User: How can a small helical binder grip a site where greasy side chains lie among charged ones, many of them acidic? The target is alpha-acetolactate decarboxylase from Priestia.

Target: MSNKEKLTIHQTSTMIALLDGVFDGVVTYKDLAKKGDFGIGTFNQLDGEMIAFDGEFYHIADGKAAPISEDAKTPFAIMTTFYEDISYRVEKEMNREQLETLMNELIPSPNLFYAVRIDGKFKEVKTRTVAKQEKPYPSMVDAAADQPTFTSSDVNGTLAGFYTPEYSSGIGVPGYHLHFIDEYKKEGGHVLDVSVQDVTIQICKKTKLNLNLSETSEFLSANLEDHDVEEEIATAE

Starting minibinder, 69 residues: SALRRVELMLFQIGSDAEASWYKRSLRRVLGEDLSEEELDEMIAAIRKHPGKLSKAAAEIVRIYRRHRR

The two are predicted to dock like this:
Amino acid sequence: MSNKEKLTIHQTSTMIALLDGVFDGVVTYKDLAKKGDFGIGTFNQLDGEMIAFDGEFYHIADGKAAPISEDAKTPFAIMTTFYEDISYRVEKEMNREQLETLMNELIPSPNLFYAVRIDGKFKEVKTRTVAKQEKPYPSMVDAAADQPTFTSSDVNGTLAGFYTPEYSSGIGVPGYHLHFIDEYKKEGGHVLDVSVQDVTIQICKKTKLNLNLSETSEFLSANLEDHDVEEEIATAE
Amino acid sequence: SALRRVELMLFQIGSDAEASWYKRSLRRVLGEDLSEEELDEMIAAIRKHPGKLSKAAAEIVRIYRRHRR
């Protein structure tokens, strides 16, 4: 792997397409594994959460994790090759606000992308898993709003995900977007909140984005433009 | 893009986060010029619509734009 390749994020579709209900899978995780050993995403029909690290891919549904199926597909995934630029040990309890403040101090600039991995002991992890959707698809936010949350206390595991700079909003989620899996690879999900107890933070910079957009009618017809919110609110009232 | 940015923020944080977390995140997404009164109103909108975060996002952007432009 060239040094330039390790600086690249390979992303399938955009978060804003997911917000608009673009949930049909377009690429297999088998093919995406050729682009990296680390990532997060979802599955066809928004059927759960994906976390990958060390080249191992997990499907998390209803709070429960298992290795992905051989033919698993995704409408949205963020993949990279993880390497260590920054390593920092936290031996005291931190809530999410404190953890993110620390990570912001560790990165050299908020203007780059970063892959983030946090391993160790967590005081508390609150997660959600989205459930499989059927057409007509709702918005992503509404699909996620009523899904059960899970809280794990005093657990060992791995957080994996990405920092997305503010100017890339819509392509990704600005700030830290993290998924969790426990040390036994049995439970996890999309992280809603977290506090750490004794963890190692690993971060690597990413300076290239390979964004792969779909040519499906679903993606091409989606409304990904800004709306006049005043006009939309007036219409709804 | 303000609506989508607020929707992304609500997706990331969820519907029952601490008020301080929402205030920090709203300032990051919408700007540092948000007053405490605006932020309190925006958080109330989130809590008023726990199962309908897209509706909460729309109300948040309406509050933001009320005194701007």
């Amino acid at each position: 792997m060239s040094n330039k390749e390790k600086l690249t994020i390979h992303q399938t579709s955009t978060m804003i397409a997911l917000l608009d209900g673009v949930f049909d899978g377009v690429v297999t995780y088998k093919d995406l594994a050729k682009k990296g050993d680390f990532g997060i995403g979802t599955f066809n029909q928004l059927d759960g959460e994906m976390i990958a690290f060390d080249g191992e891919f997990y499907h998390i549904a209803d709070g429960k994790a298992a290795p992905i199926s051989e033919d698993a597909k995704t409408p949205f995934a963020i993949m990279t090759t993880f390497y260590e630029d920054i390593s920092y040990r936290v031996e005291k309890e931190m809530n999410r606000e404190q953890l993110e403040t620390l990570m912001n101090e560790l990165i050299p600039s908020p203007n780059l992308f970063y892959a983030v991995r946090i391993d160790g002991k967590f005081k508390e992890v609150k997660t959600r898993t989205v459930a499989k959707q059927e057409k007509p698809y709702p918005s992503m936010v509404d699909a996620a709003a009523d899904q059960p949350t899970f809280t794990s206390s005093d657990v060992n595991g791995t957080l994996a995900g990405f920092y997305t700079p503010e100017y890339s909003s819509g392509i990704g989620v600005p700030g830290y977007h993290l998924h969790f899996i426990d040390e036994y690879k049995k439970e996890g999900g999309h992280v809603l909140d977290v506090s750490v107890q004794d963890v190692t933070i690993q971060i690597c910079k990413k300076t290239k984005l390979n964004l792969n957009l779909s040519e499906t009618s679903e993606f091409l017809s989606a409304n990904l433009e800004d709306h006049d919110v005043e006009e939309e609110i007036a219409t709804a009232e | 893009s303000a609506l989508r940015r607020v929707e992304l923020m609500l997706f990331q944080i969820g519907s029952d986060a601490e008020a301080s977390w929402y205030k920090r995140s709203l300032r990051r997404v919408l700007g540092e010029d948000l007053s405490e009164e605006e932020l309190d109103e925006m958080i109330a909108a989130i809590r008023k619509h726990p199962g309908k975060l897209s509706k909460a996002a729309a109300e948040i952007v309406r509050i933001y734009r009320r005194h701007r432009r």

Reply: It has to cover the nonpolar surface while leaving polar groups with partners or access to water. Every structure and binding effect described here comes from computation rather than measurement.

User: Binder Phe11, in helix 1, rests against target Arg128, Met140 and His190. What does Phe11→Ala do?

Reply: It is predicted to be harmful, and no reliable pose emerges. A methyl group probably cannot fill the space the ring occupied.

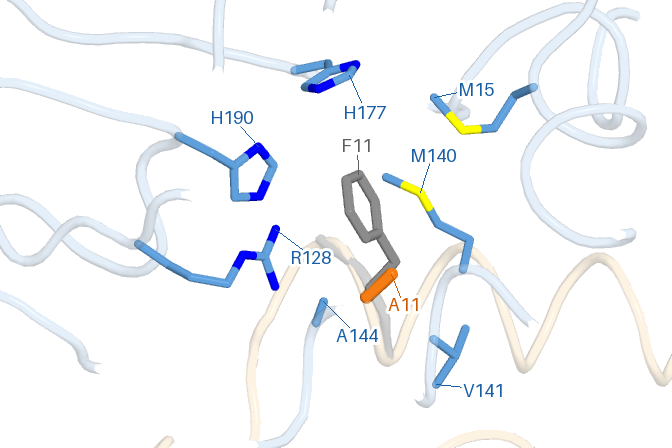
Phe11→Ala overlaid on the earlier pose near target Arg128, Met140 and His190, with the old side chain gray, the new orange and target residues blue. These views use one predicted model apiece and draw its polar contacts as dashes; the text counts only contacts that most of the models share.

User: Ser54 in helix 4 hydrogen-bonds to target Ser139. What about Ser54→Asn?

Reply: That is predicted to be harmful. The binder's placement becomes uncertain; perhaps the amide is too bulky where a hydroxyl fitted.

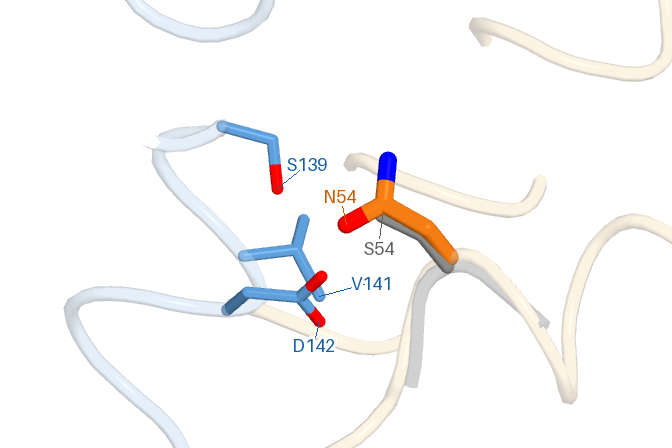
Ser54→Asn overlaid on the earlier pose, beside target Ser139, Val141 and Asp142.

User: And Lys55→Arg next door, where the lysine has no lasting target contact?

Reply: Although it preserves the charge, this mutation is predicted to be harmful. No dependable pose results, and the contacts do not explain why.

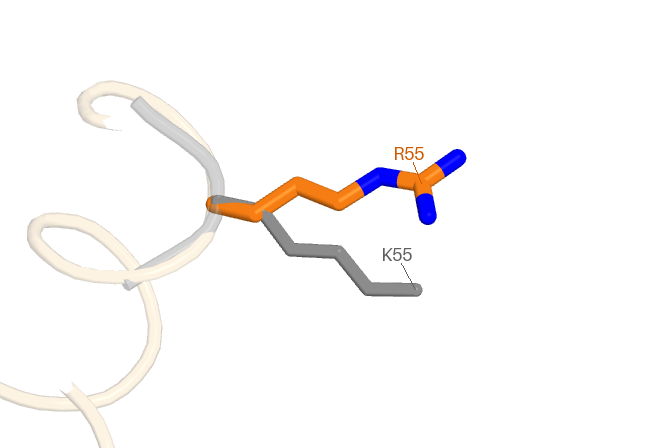
Lys55→Arg overlaid on the earlier pose, with no target residue close enough to draw.

User: Suppose Arg4→Asn, Glu7→Trp and Trp21→Gln come together. In helix 1, Arg4 touches target Ile16, pairs with Asp20 and bonds to Asn223's backbone, while Glu7 grazes target Leu19 and Val141. Trp21 in helix 2 lies on target Arg96, Glu97 and Glu100.

Reply: The combination is predicted to be harmful and leaves the pose unresolved. Lost contacts or added bulk could be responsible, but no single mutation can be blamed.

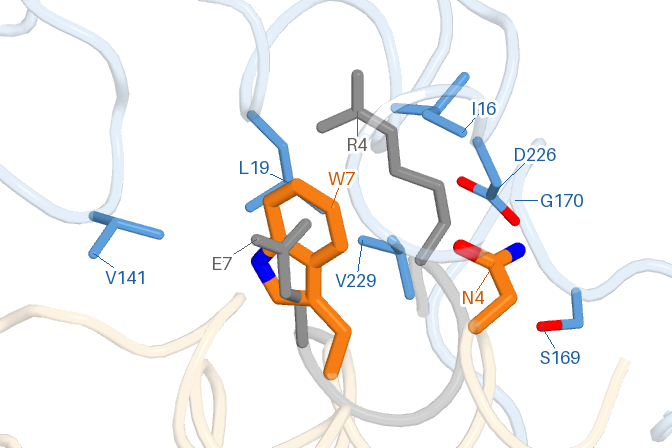
Arg4→Asn and Glu7→Trp, with target Ile16, Leu19 and Val141.

User: Arg28 in helix 2 forms a salt bridge with target Glu166. How does Arg28→Ile fare?

Reply: It is predicted to be harmful, with no trustworthy placement. Isoleucine cannot pair with a carboxylate, which likely explains the loss.

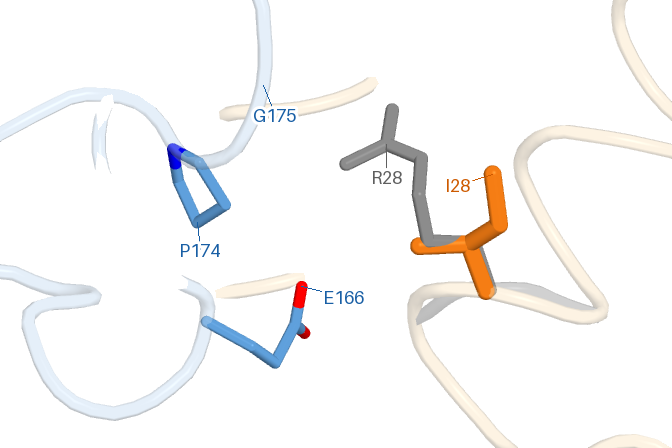
Arg28→Ile overlaid on the earlier pose, near target Glu166 and Pro174.

User: What of Gln12→Asp? This helix 1 glutamine touches target Val173 and hydrogen-bonds to Tyr176's backbone.

Reply: Aspartate is predicted to be harmful, so the start remains the running best. The new contacts are uncertain, but a charged side chain with no hydrogen-bond donor probably suits this spot poorly.

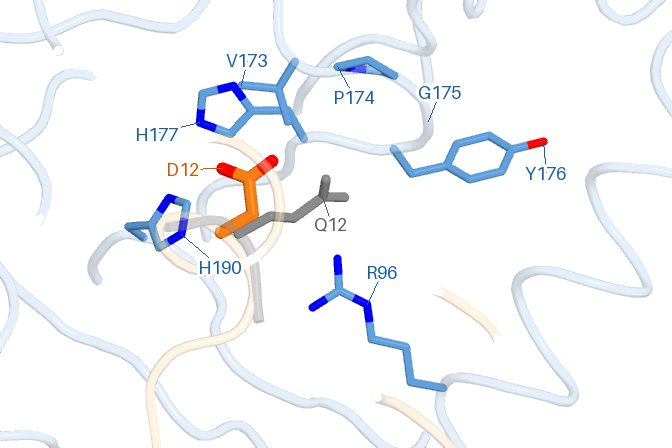
Gln12→Asp overlaid on the earlier pose, among target Val173, Tyr176 and His190.

User: Gly51, in the loop before helix 4, only brushes target Asp142, Ala145 and Asp146. What happens with Gly51→Lys?

Reply: This is predicted to be helpful and becomes the running best. Lys51 forms a salt bridge with target Asp146. Binder Lys52 and Leu53 gain a salt bridge and a backbone hydrogen bond, respectively, to target Asp142. Phe11 reaches target Ala144, though Arg4 loses target Asp20. Positive charge seems to settle the loop against this acidic stretch.

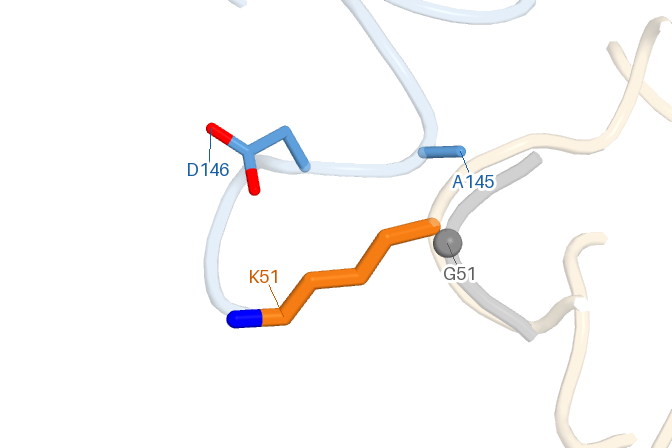
Gly51→Lys, with target Ala145 and Asp146.

User: From there, consider Arg4→Gly, Lys52→Leu and Leu53→Lys. Arg4 contacts target Ile16, Asn223 and Asp226. Lys52 and Leu53 hold target Asp142, and Leu53 also covers target Val141 and Ala145.

Reply: Together they are predicted to be very harmful, and the binder finds no convincing position. Plausibly the costs add up: a side chain is removed, a salt bridge is broken and a charge faces nonpolar surface.

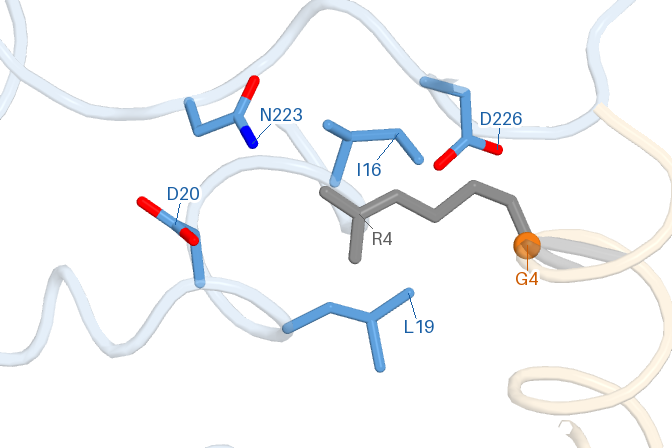
Arg4→Gly overlaid on the earlier pose, near target Ile16, Asn223 and Asp226.

User: What about Arg4→Gln, Phe11→Tyr and Arg24→Tyr? Arg4 has those same partners, and Phe11 sits among target Met15, Arg128, Met140, Ala144, Val173 and His190. Arg24 in helix 2 pairs with target Glu97.

Reply: This variant is predicted to be harmful. Gln4 keeps target Ile16 and bonds to Leu224's backbone, while Tyr11 loses only target Val173. Tyr24 still touches target Glu97 but trades the salt bridge for a hydrogen bond to Glu100. Either the lost positive charges or a hydroxyl in the pocket might be the cause.

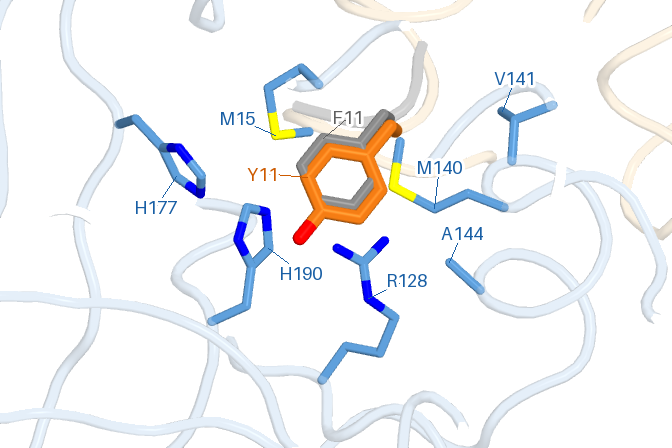
Phe11→Tyr, among target Met15, Arg128, Met140 and His190.

User: And Leu10→Ser, Ile13→Ser and Leu53→Tyr? The first two, in helix 1, skim target Val141 and Leu192 respectively, and Leu53 covers target Val141 and Ala145.

Reply: The set is predicted to be strongly harmful, with no settled pose. The serines may weaken the helix, or tyrosine may crowd the patch.

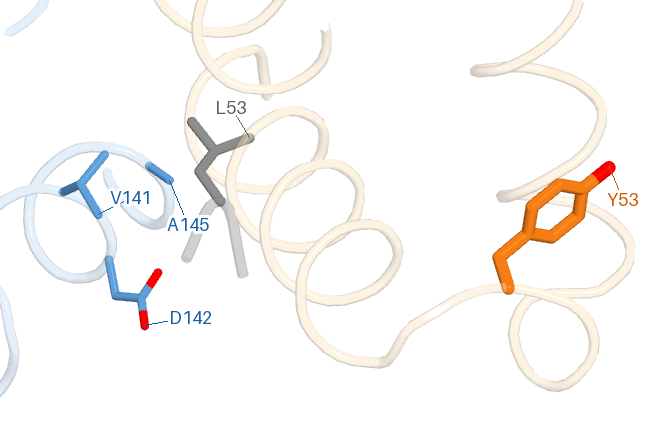
Leu53→Tyr overlaid on the earlier pose, by target Val141, Asp142 and Ala145.

User: What does Leu53→Phe do alone on that patch?

Reply: Phenylalanine is predicted to be harmful. It keeps leucine's contacts, and Ser54 gains a bond to target Ser139, but Lys52's salt bridge and some packing by Phe11 and Arg24 disappear. The larger ring may shift the binder.

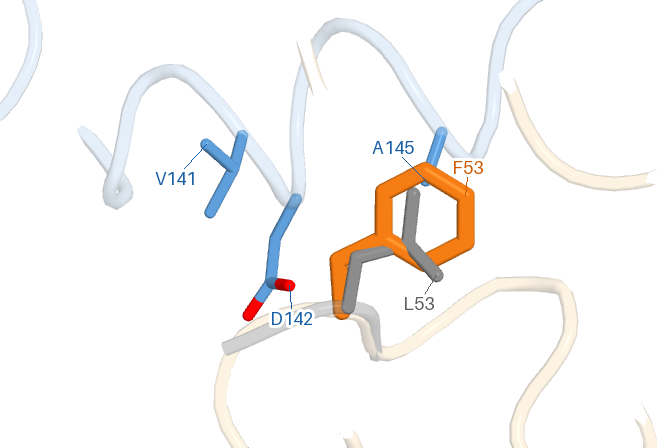
Leu53→Phe, with target Val141, Asp142 and Ala145.

User: Take Arg5→Tyr, Arg24→Lys and Pro50→Leu. Arg5 in helix 1 grazes target Ser169, Arg24 pairs with target Glu97, and loop residue Pro50 just reaches target Ala145.

Reply: These are predicted to be very harmful together. No reliable pose remains; altered charge pairing or a changed loop shape could contribute.

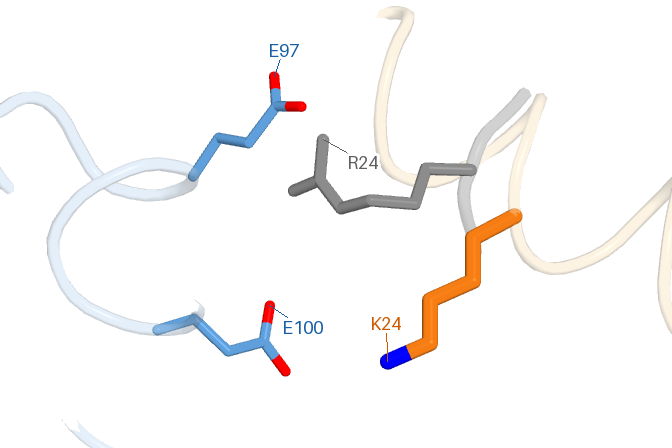
Arg24→Lys overlaid on the earlier pose, near target Glu97 and Glu100.

User: In the running best, Glu7 lies against target Leu19. How about Glu7→Ala?

Reply: Alanine is predicted to be helpful and joins Lys51 in the running best. It still touches Leu19, while binder Arg4 gains contacts with target Leu224 and Glu225. Removing a carboxylate from beside a greasy side chain probably lowers the cost of shedding water.

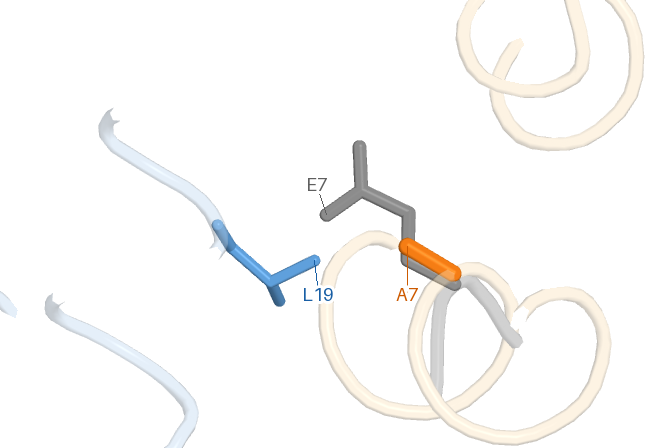
Glu7→Ala, beside target Leu19.

User: Phe11's pocket now includes target Val141 too. What does Phe11→Trp do?

Reply: It is predicted to be harmful. Tryptophan reaches target His177 but stops packing against Arg128 and Ala144, and binder Leu8 loses target Leu19. The pocket appears better sized for phenylalanine.

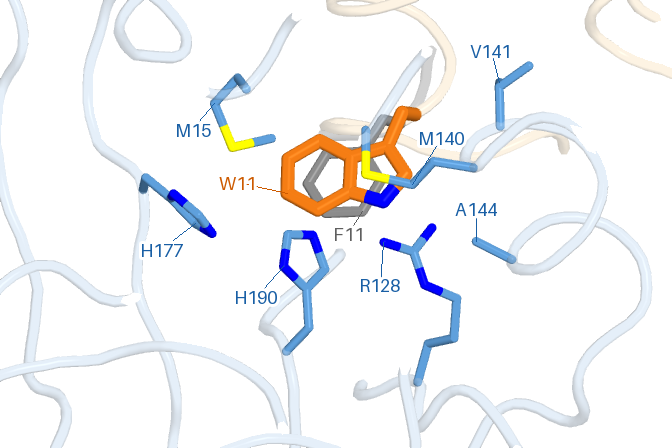
Phe11→Trp, among target Arg128, Met140, Ala144 and His177.

User: And Pro50→Leu by itself, where proline has only that light touch on target Ala145?

Reply: Even alone it is predicted to be severely harmful, leaving no credible placement, so it could account for the earlier triple's result. Contacts explain little here; proline's rigidity may position the neighbouring lysines.

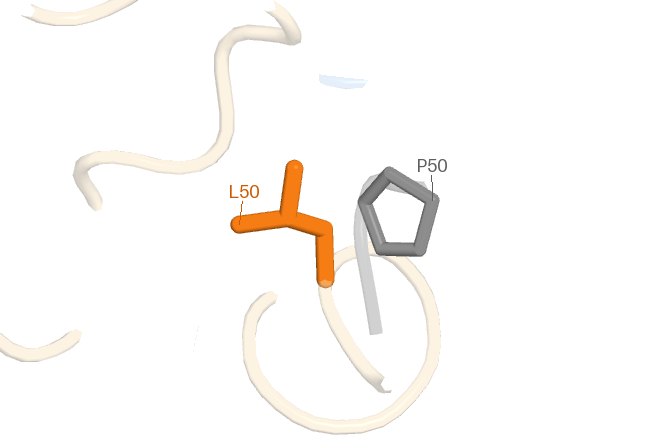
Pro50→Leu overlaid on the earlier pose, with no target residue near enough to show.

User: What about Gln12→Asn, Ser15→Pro and Trp21→Arg? Gln12 contacts target Val173, Tyr176 and His190, loop residue Ser15 has no steady partner, and Trp21 rests on target Arg96 and Glu97.

Reply: The trio is predicted to be helpful and is carried forward. Asn12 keeps glutamine's contacts and adds a hydrogen bond to target His190, while Pro15 brushes target Ala145. Arg21 pairs with target Asp193 and bonds to Leu192's backbone, despite lying against the like-charged Arg96. Binder Arg4 and Arg5 also gain contacts. New polar bonds or a stiffer loop may help, but the credit cannot be divided.

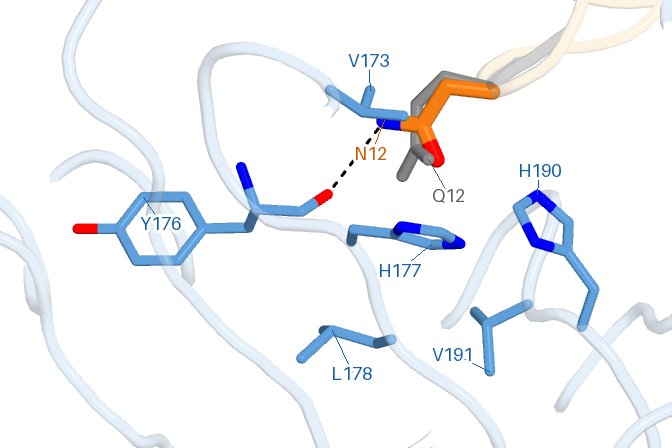
Gln12→Asn, with target Val173, Tyr176 and His190.

User: Which design is best overall?

Reply: The one carrying Glu7→Ala, Gln12→Asn, Ser15→Pro, Trp21→Arg and Gly51→Lys. It is predicted to bind far better than the start, with a confidently modelled interface.

Its sequence: SALRRVALMLFNIGPDAEASRYKRSLRRVLGEDLSEEELDEMIAAIRKHPKKLSKAAAEIVRIYRRHRR

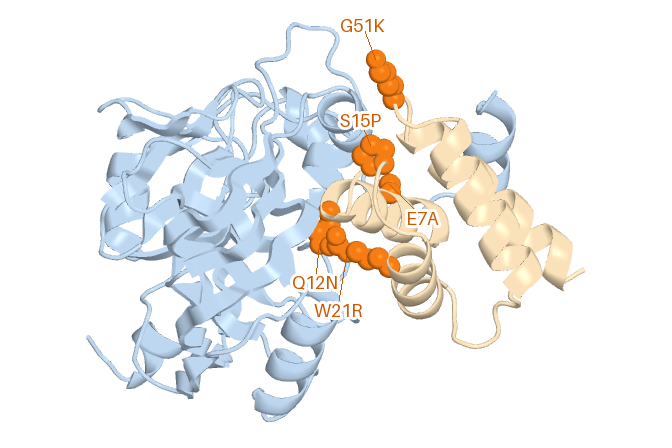
The whole final complex, with the target pale blue, the binder pale orange and side chains that differ from the start as orange spheres.

User: So what does this target want from a binder?

Reply: The predictions favor a closely fitted nonpolar centre: Phe11 in the pocket around target Met140 and His190, a small Ala7 beside target Leu19, and Leu53 on target Val141 and Ala145. At binder position 12, they favor a neutral amide.

Around that centre, they favor positive side chains facing the target's acids, especially Lys51 at Asp146 and Arg28 at Glu166. Binder Arg21, Arg24 and Lys52 fit the pattern, though none is varied alone. Pro50, Ser54 and Lys55 are best retained. The changes to avoid are shrinking or enlarging Phe11, putting an aromatic ring at 53, placing an acid at 7 or 12, and replacing Pro50 just because it makes so little contact.